# Nanobody variants against a Spo0A C-terminal domain-containing protein

The target was a protein from Eubacteriales that contains a sporulation initiation factor Spo0A C-terminal domain. Its site was mostly helical, with aromatic and aliphatic side chains, several acidic residues and some exposed loop backbone. All structures and outcomes were computed rather than measured, with each effect judged by comparing predicted interfaces.

Target sequence: MPLKDIILLIQSVSGHPCHKSYYHLALAVYYCCDFQIYHGFCLDRQIYPLISDETELPVKSISRSISRAVCDCWDYGNRKKLDQIASRHLTEKPTPKEFIVYLCSYLMGFSADLMI

Starting nanobody: QVQLVETGGGLVQPGGSLRLSCTASGFTTPITLMRWVRQAPGKGLEWLSGIKVDGSKKTYADSVKGRFTISRDNAKNTLYLQMNSLQPDDTAVYFCAATVDESDSDFFYPDLRIYWGQGTQVTVSS

Predicted starting complex, target first:
């Protein structure tokens, strides 16, 4: 999955599309799409270290950055688009893992239920 | 066509050493970062080490720091991983990865692409 397409999708749902946190979220989605690490995976051990190596930021900084992006989409973003991406009506803010899985499944055409 | 080929895997006794190689070919856009990642049986991917191709930085995961050494021969376009003091927990398929910068002037964010090798098996068994 091209990184550009992931960034454009995230921008379509984001409240503040130029925020650097969305680039980190896009990288997380990129890695998850590329390696079938959907089933029972751990963001902190498997995904965030790859982003940390690429960006030269600590894993904790990556984790906080992605959490911020999720909060921004929920608080200020396009809720109708977010529900479309999740293929359900969301009644509460998704976790970072849930949001990454929703984005991956939307882009790849996979069922999110098989990933969570 | 773009290709990453890992070699040097095999069976080794605990405490032993192996040197993995990864040869990159067919890249028309310059590689900026190369990495080693492994996957143990029944487990997820684990990042191990990275090297900037310009020589500015090498990084290691805590689990391998002091035992593994990443290096690169720019003339041969080959990435190496020297693995010492190997233990059964190091048993895994080891993958090489290369990051290429595909950014252009029309896109606001950095654009990159990551290529992966087929992997090479390392087995540490007593």
């Amino acid at each position: 999955m091209p990184l550009k397409d992931i960034i454009l999708l995230i921008q379509s749902v984001s409240g503040h599309p130029c925020h650097k946190s969305y680039y980190h979220l896009a990288l997380a989605v990129y890695y998850c799409c590329d390696f079938q690490i959907y089933h029972g995976f751990c963001l902190d051990r498997q995904i965030y270290p790859l982003i940390s190596d690429e960006t030269e930021l600590p894993v904790k900084s990556i984790s906080r950055s992605i959490s911020r992006a999720v909060c921004d989409c929920w608080d200020y973003g396009n809720r109708k688009k977010l529900d479309q991406i999740a293929s359900r009506h969301l009644t509460e803010k998704p976790t970072p893992k849930e949001f990454i899985v929703y984005l991956c499944s939307y882009l790849m055409g996979f069922s999110a239920d098989l990933m969570i | 066509q773009v290709q990453l080929v890992e070699t040097g895997g095999g069976l080794v006794q605990p405490g032993g050493s192996l040197r993995l190689s990864c040869t990159a070919s067919g890249f028309t856009t310059p590689i900026t970062l190369m990495r080693w990642v492994r996957q143990a049986p029944g487990k997820g991917l684990e990042w191990l080490s990275g090297i900037k191709v310009d020589g500015s930085k090498k990084t290691y995961a805590d689990s391998v720091k002091g035992r593994f050494t990443i290096s690169r021969d720019n003339a041969k376009n080959t990435l190496y991983l020297q693995m010492n003091s190997l233990q059964p927990d190091d048993t895994a398929v080891y993958f090489c990865a290369a990051t290429v910068d595909e950014s252009d002037s029309d896109f606001f964010y950095p654009d990159l692409r990551i290529y992966w090798g087929q992997g090479t098996q390392v087995t540490v068994s007593s």

Numbering is sequential along each chain and follows no antibody scheme. In the starting model, CDR3 lay against target K4, I7, C18, Y23, Y30 and Y31. Binder R35, W47 and CDR2 faced an acidic patch formed by target D53, E54 and E56.

## The CDR3 contact surface

The first variant combined Y109W and P110L in CDR3 and was predicted to underperform the starting design by a wide margin. Binder Y109 had packed against target I7, C18 and Y23 and hydrogen-bonded to the P17 backbone, while binder P110 rested on target Y23. The variant could not be placed reliably on the target. Added bulk may have spoiled a close fit, although neither replacement could be blamed individually.

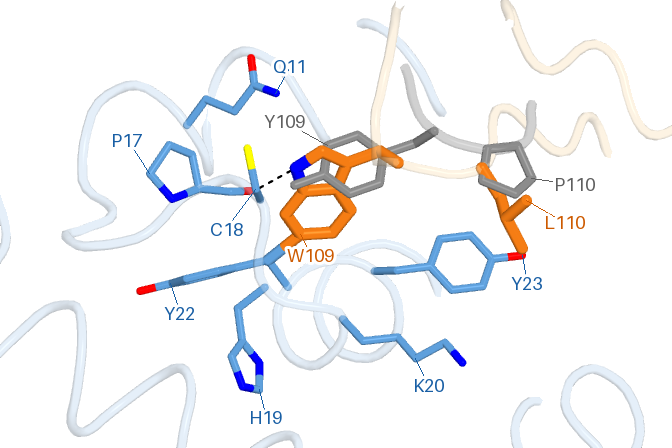
Y109W and P110L near target P17, C18, H19 and Y23, with old side chains in gray, new ones in orange and target residues in blue. Here and below, any dashes link polar atoms that lie close in one sampled model; the description keeps to bonds found in a majority of the models.

Predicted binding by the variant with F107D and I114W, both in CDR3, trailed far behind that of the starting design. Binder F107 had covered target K4 and I7, and binder I114 had packed against target Y30 and Y31, with a hydrogen bond from its backbone to Y30. No dependable complex emerged, so the effects of the new charge and the large indole remained entangled.

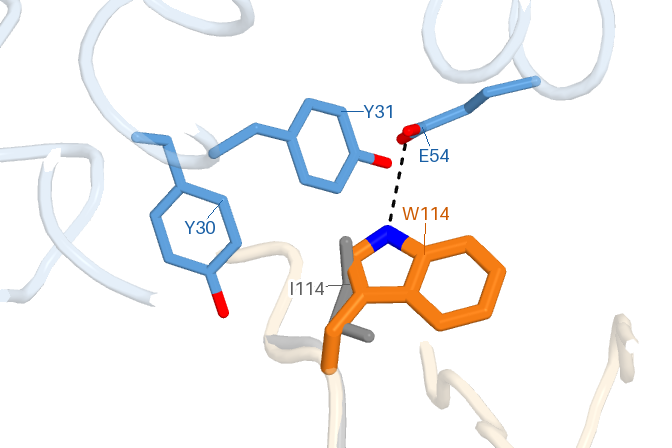
I114W beside target Y30, Y31 and E54.

As a result of D111N in CDR3, predicted affinity rose, and this variant became the incumbent, the best design so far. The aspartate had packed against target K4, whereas the neutral asparagine only grazed L3 and K4. Binder L112 also lost its packing on target L3 and L27. These sparser contacts did not explain the gain.

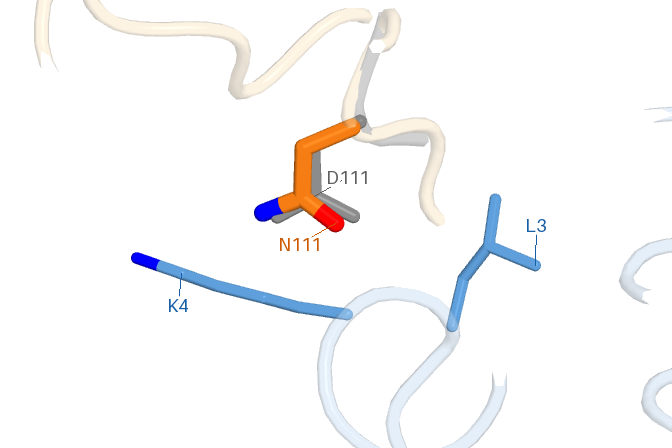
D111N beside target L3 and K4.

## The acidic patch and the surface around target K4

Benchmarked against the incumbent, the variant with T99N and F107D ranked about equally for predicted binding. At CDR3 position 99, asparagine kept threonine's hydrogen bond to target E54. Binder D107 exchanged phenylalanine's packing on target K4, I7 and L8 for a salt bridge to K4. Among other shifts, binder R35 lost its salt bridge to target E54, and binder K52 gained a hydrogen bond to that residue's backbone. Gains and losses may have balanced, and the pair was not kept.

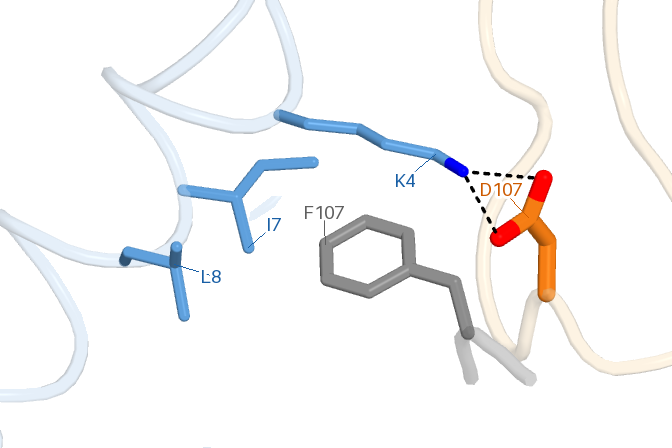
F107D beside target K4, I7 and L8.

Pairing T99R with F107D greatly weakened predicted binding. No reliable pose remained in which to trace the former contacts with target E54, K4, I7 and L8. This variant differed from the preceding one only at position 99, which implicated the arginine. Although its charge complemented E54, it was probably too long for the space that threonine and asparagine had occupied.

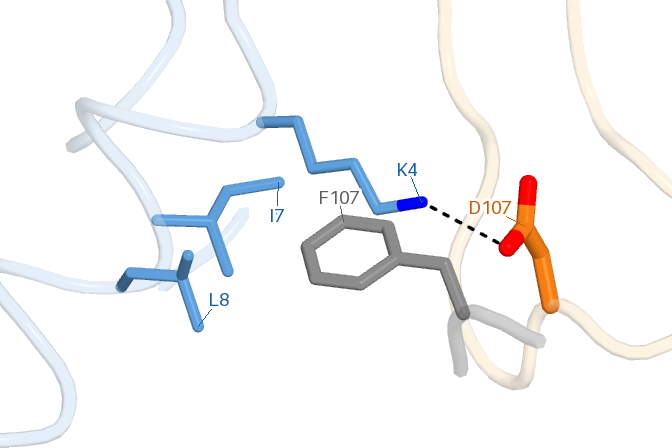
F107D with target K4, I7 and L8 nearby.

The variant with D54S in the binder's CDR2 was expected to keep roughly the incumbent's affinity and was not retained. Neither aspartate nor serine made steady contact with the target, which plausibly explained the tolerance despite small shifts around the acidic patch.

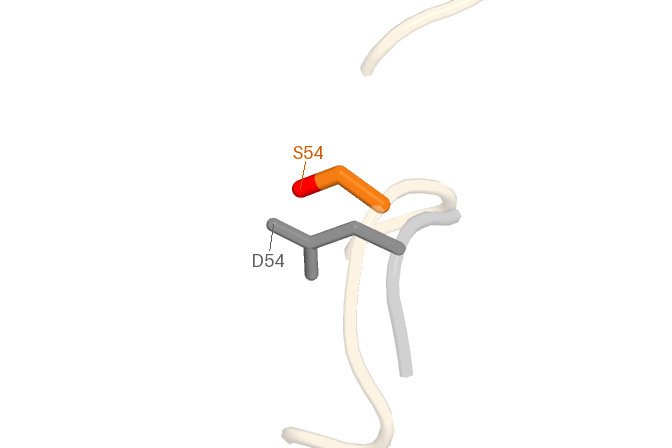
Binder D54S, with no target residue close enough to be drawn.

## CDR3 along target K4, C18 and Y23

When F107P was assessed, the binder was predicted to perform far below the incumbent. Phenylalanine had lain across target K4, I7 and L8, and the proline variant had no well-defined placement. Proline offered neither a broad nonpolar face nor a charge to pair with K4, and it may also have distorted the loop.

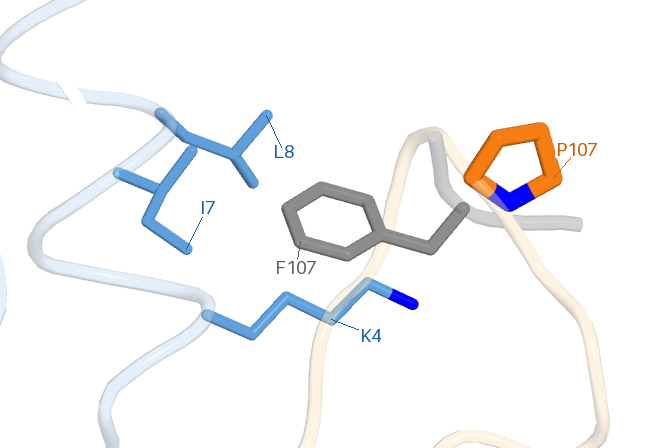
F107P laid onto the earlier design's pose, beside target K4, I7 and L8.

Modelled binding by the P110Y variant fell far short of the incumbent's. Proline had packed against target Y23, but with tyrosine the complex could not be modelled with confidence. As with the earlier variant containing leucine here, the result suggested a need for proline's compact ring or its restraint on the backbone.

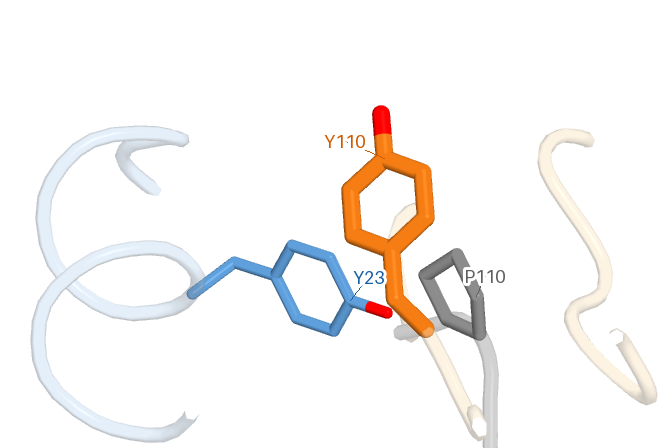
P110Y beside target Y23.

With F108Y, predicted affinity was essentially neither gained nor lost. Both rings packed against target C18, and the added hydroxyl found no partner there, so the shared aromatic ring appeared sufficient. The incumbent kept F108.

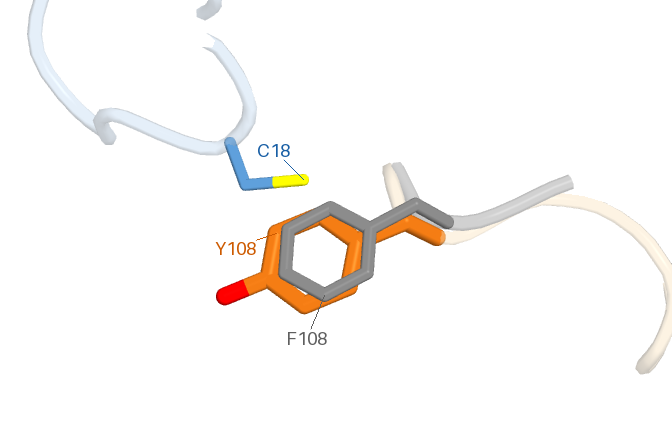
F108Y beside target C18.

Set against the incumbent, the F107E variant ranked far lower for predicted binding. It removed the ring that had covered target K4, I7 and L8 and yielded no trustworthy pose. Because aspartate had been tolerated alongside T99N, negative charge alone seemed an unlikely cause. Glutamate's extra length may have misplaced the carboxylate, although the two variants also differed at position 99.

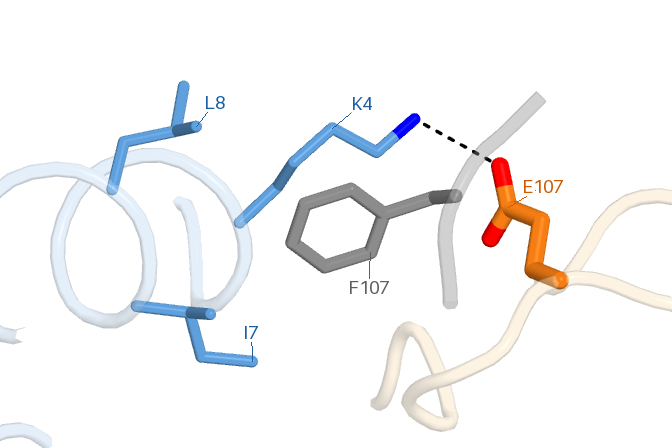
F107E beside target K4, I7 and L8.

Together, F108L and P110E sharply weakened computed binding. The original residues had packed against target C18 and Y23, respectively, and the variant's contacts could not be established. The loss matched that of the other variants lacking P110, but the contribution of L108 remained unknown.

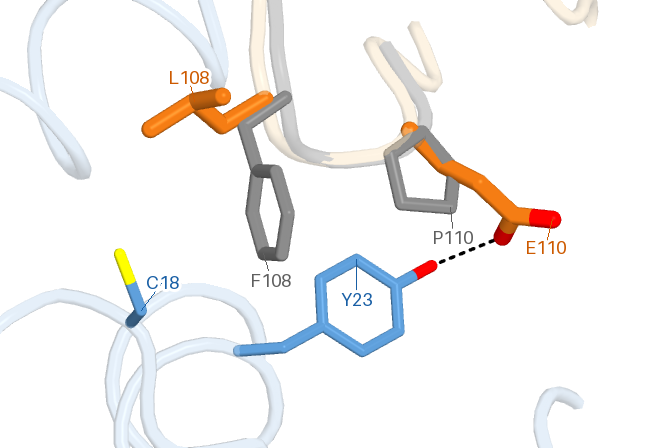
F108L and P110E beside target C18 and Y23.

The D104Q variant was predicted to lose much of the incumbent's affinity. Binder D104 had formed a salt bridge with target K4 in the starting model, though it only brushed K4 in the incumbent. Glutamine gave no credible complex. So light a contact did not readily explain the loss, but the aspartate may have provided longer-range attraction or helped shape CDR3.

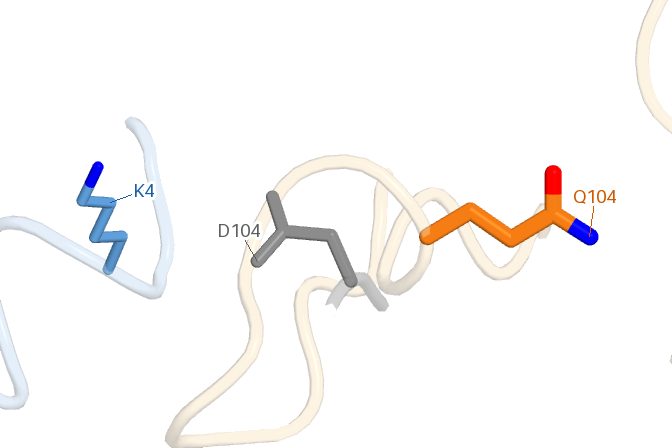
D104Q beside target K4.

## Charged contacts at target K4, D53, E54 and E56

On assessment of T99H, the binder was predicted to underperform the incumbent severely. Threonine had hydrogen-bonded to target E54, whereas the histidine variant could not be positioned with any certainty. Histidine can also donate a hydrogen bond, so its bulkier, rigid ring was the likelier difficulty.

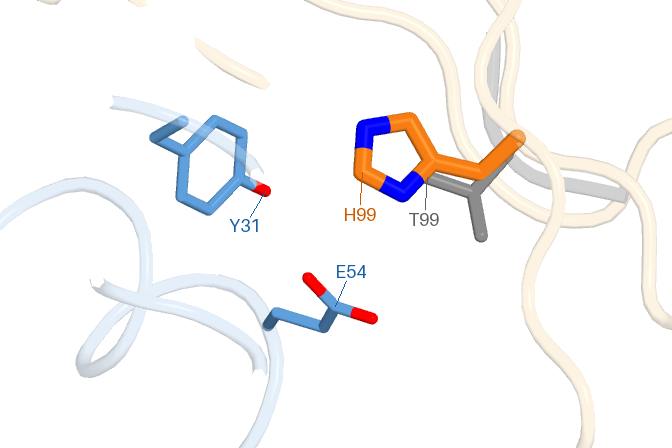
T99H beside target Y31 and E54.

Predicted binding by the variant with K57R and F107D surpassed that of the incumbent, and both replacements were carried forward with D111N. In CDR2, arginine kept lysine's salt bridge to target E56 and added packing there. It also reached target D53 through a salt bridge and a hydrogen bond to its backbone. Binder D107 again traded nonpolar packing for a salt bridge to target K4.

Elsewhere, the backbone of binder P110 gained a hydrogen bond to target Y23. Binder T99 lost its hydrogen bond to target E54, and binder Y109 lost its contacts with target I7 and P17. Better charge pairing plausibly outweighed these losses, but neither replacement was tested alone.

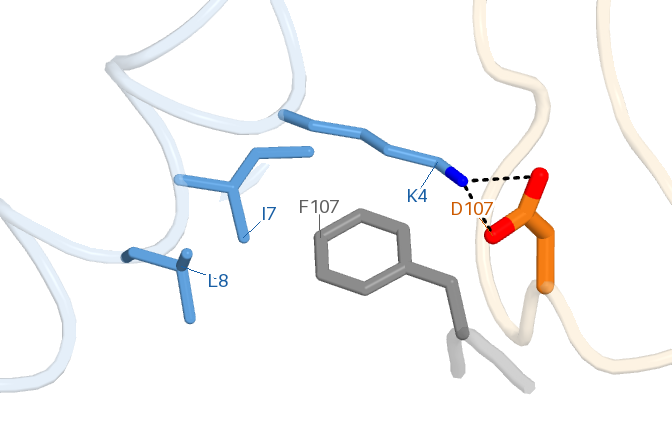
F107D near target K4, I7 and L8.

As a result of T99K, much of the predicted affinity was lost. Threonine made only slight contact with target E54 in the new incumbent, yet lysine left the binder without a reliable pose. Together with the arginine and histidine results, this suggested that size mattered more here than complementary charge.

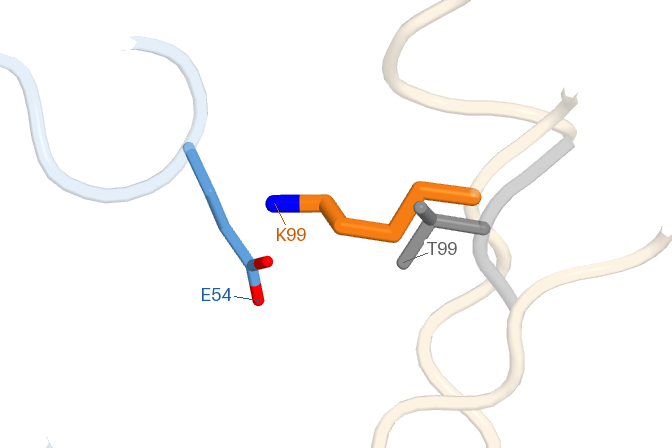
T99K beside target E54.

## The end of CDR3 and the target's tyrosines

Compared with the incumbent, the L112P variant ranked lower for predicted binding. Leucine had packed against target E54, and proline kept that contact while also reaching L3 and Y23. Binder Y109 regained packing on target I7, but the hydrogen bond from the binder's P110 backbone to target Y23 disappeared. Another proline may have constrained the loop at a cost that the extra packing could not repay.

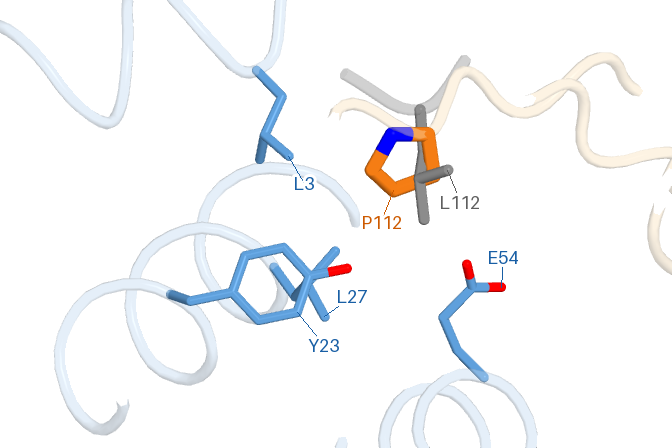
L112P among target L3, Y23, L27 and E54.

I114V strengthened predicted binding and was retained. Valine, like isoleucine, packed against target Y30 and Y31 and hydrogen-bonded through its backbone to Y30. The unchanged contacts did not explain the gain, though a smaller branched side chain may have fitted more easily against the tyrosines.

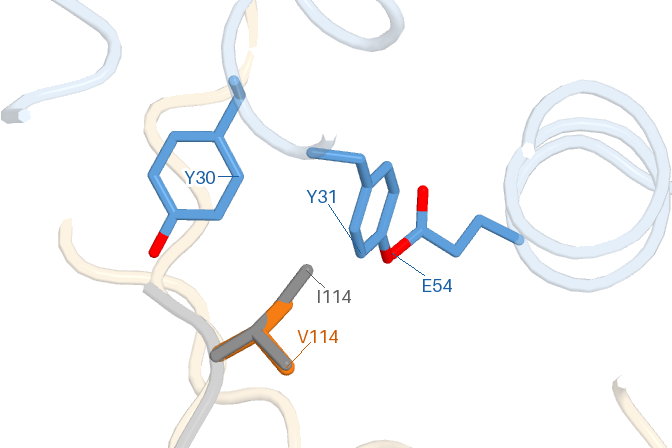
I114V beside target Y30, Y31 and E54.

## The complete interface

The best design carried K57R, F107D, D111N and I114V, and its predicted binding ranked far above that of the starting design.

Final nanobody: QVQLVETGGGLVQPGGSLRLSCTASGFTTPITLMRWVRQAPGKGLEWLSGIKVDGSRKTYADSVKGRFTISRDNAKNTLYLQMNSLQPDDTAVYFCAATVDESDSDDFYPNLRVYWGQGTQVTVSS

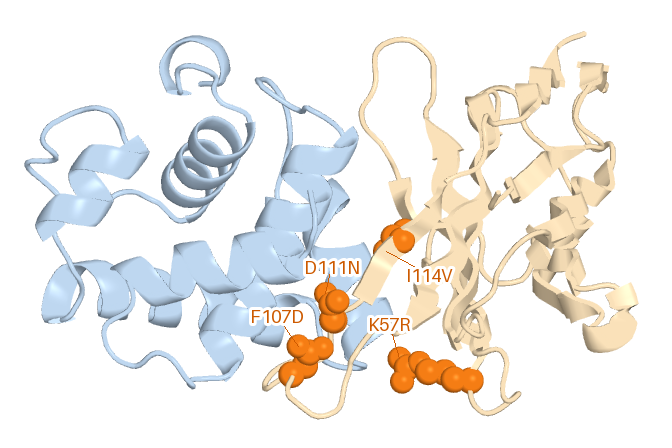
The final complex, with the target in pale blue, the binder in pale orange and the side chains that differ from the start as orange spheres.

The predictions favored a binder that matched both charged regions of the site. In the confidently modelled final complex, binder R35 formed a salt bridge with target E54, binder K52 and R57 paired with target E56, and binder T59 hydrogen-bonded to target D53. The earlier contacts of binder R57 with D53 did not persist. Target K4 was best served by short acidic side chains at binder positions 104 and 107, with a neutral asparagine at 111.

Across the rest of the site, the models favored aromatic and compact nonpolar residues. Phenylalanine or tyrosine at binder position 108 covered target C18. Binder Y109 and P110 packed against target Y23, with Y109 also hydrogen-bonding to the backbone of target P17, C18 and H19. A small branched residue at binder position 114 suited target Y30 and Y31. The binder's framework, which was never varied, added L45 and W116 against target F35 and W47 against target P49, L50 and D53.

The predictions disfavored long or bulky residues at binder position 99, where threonine or asparagine fitted, as well as glutamine at 104, glutamate or proline at 107, and proline at 112. Every variant lacking P110 fared far worse. So did those with tryptophan at 109 or 114, although each tryptophan was tested only alongside another replacement.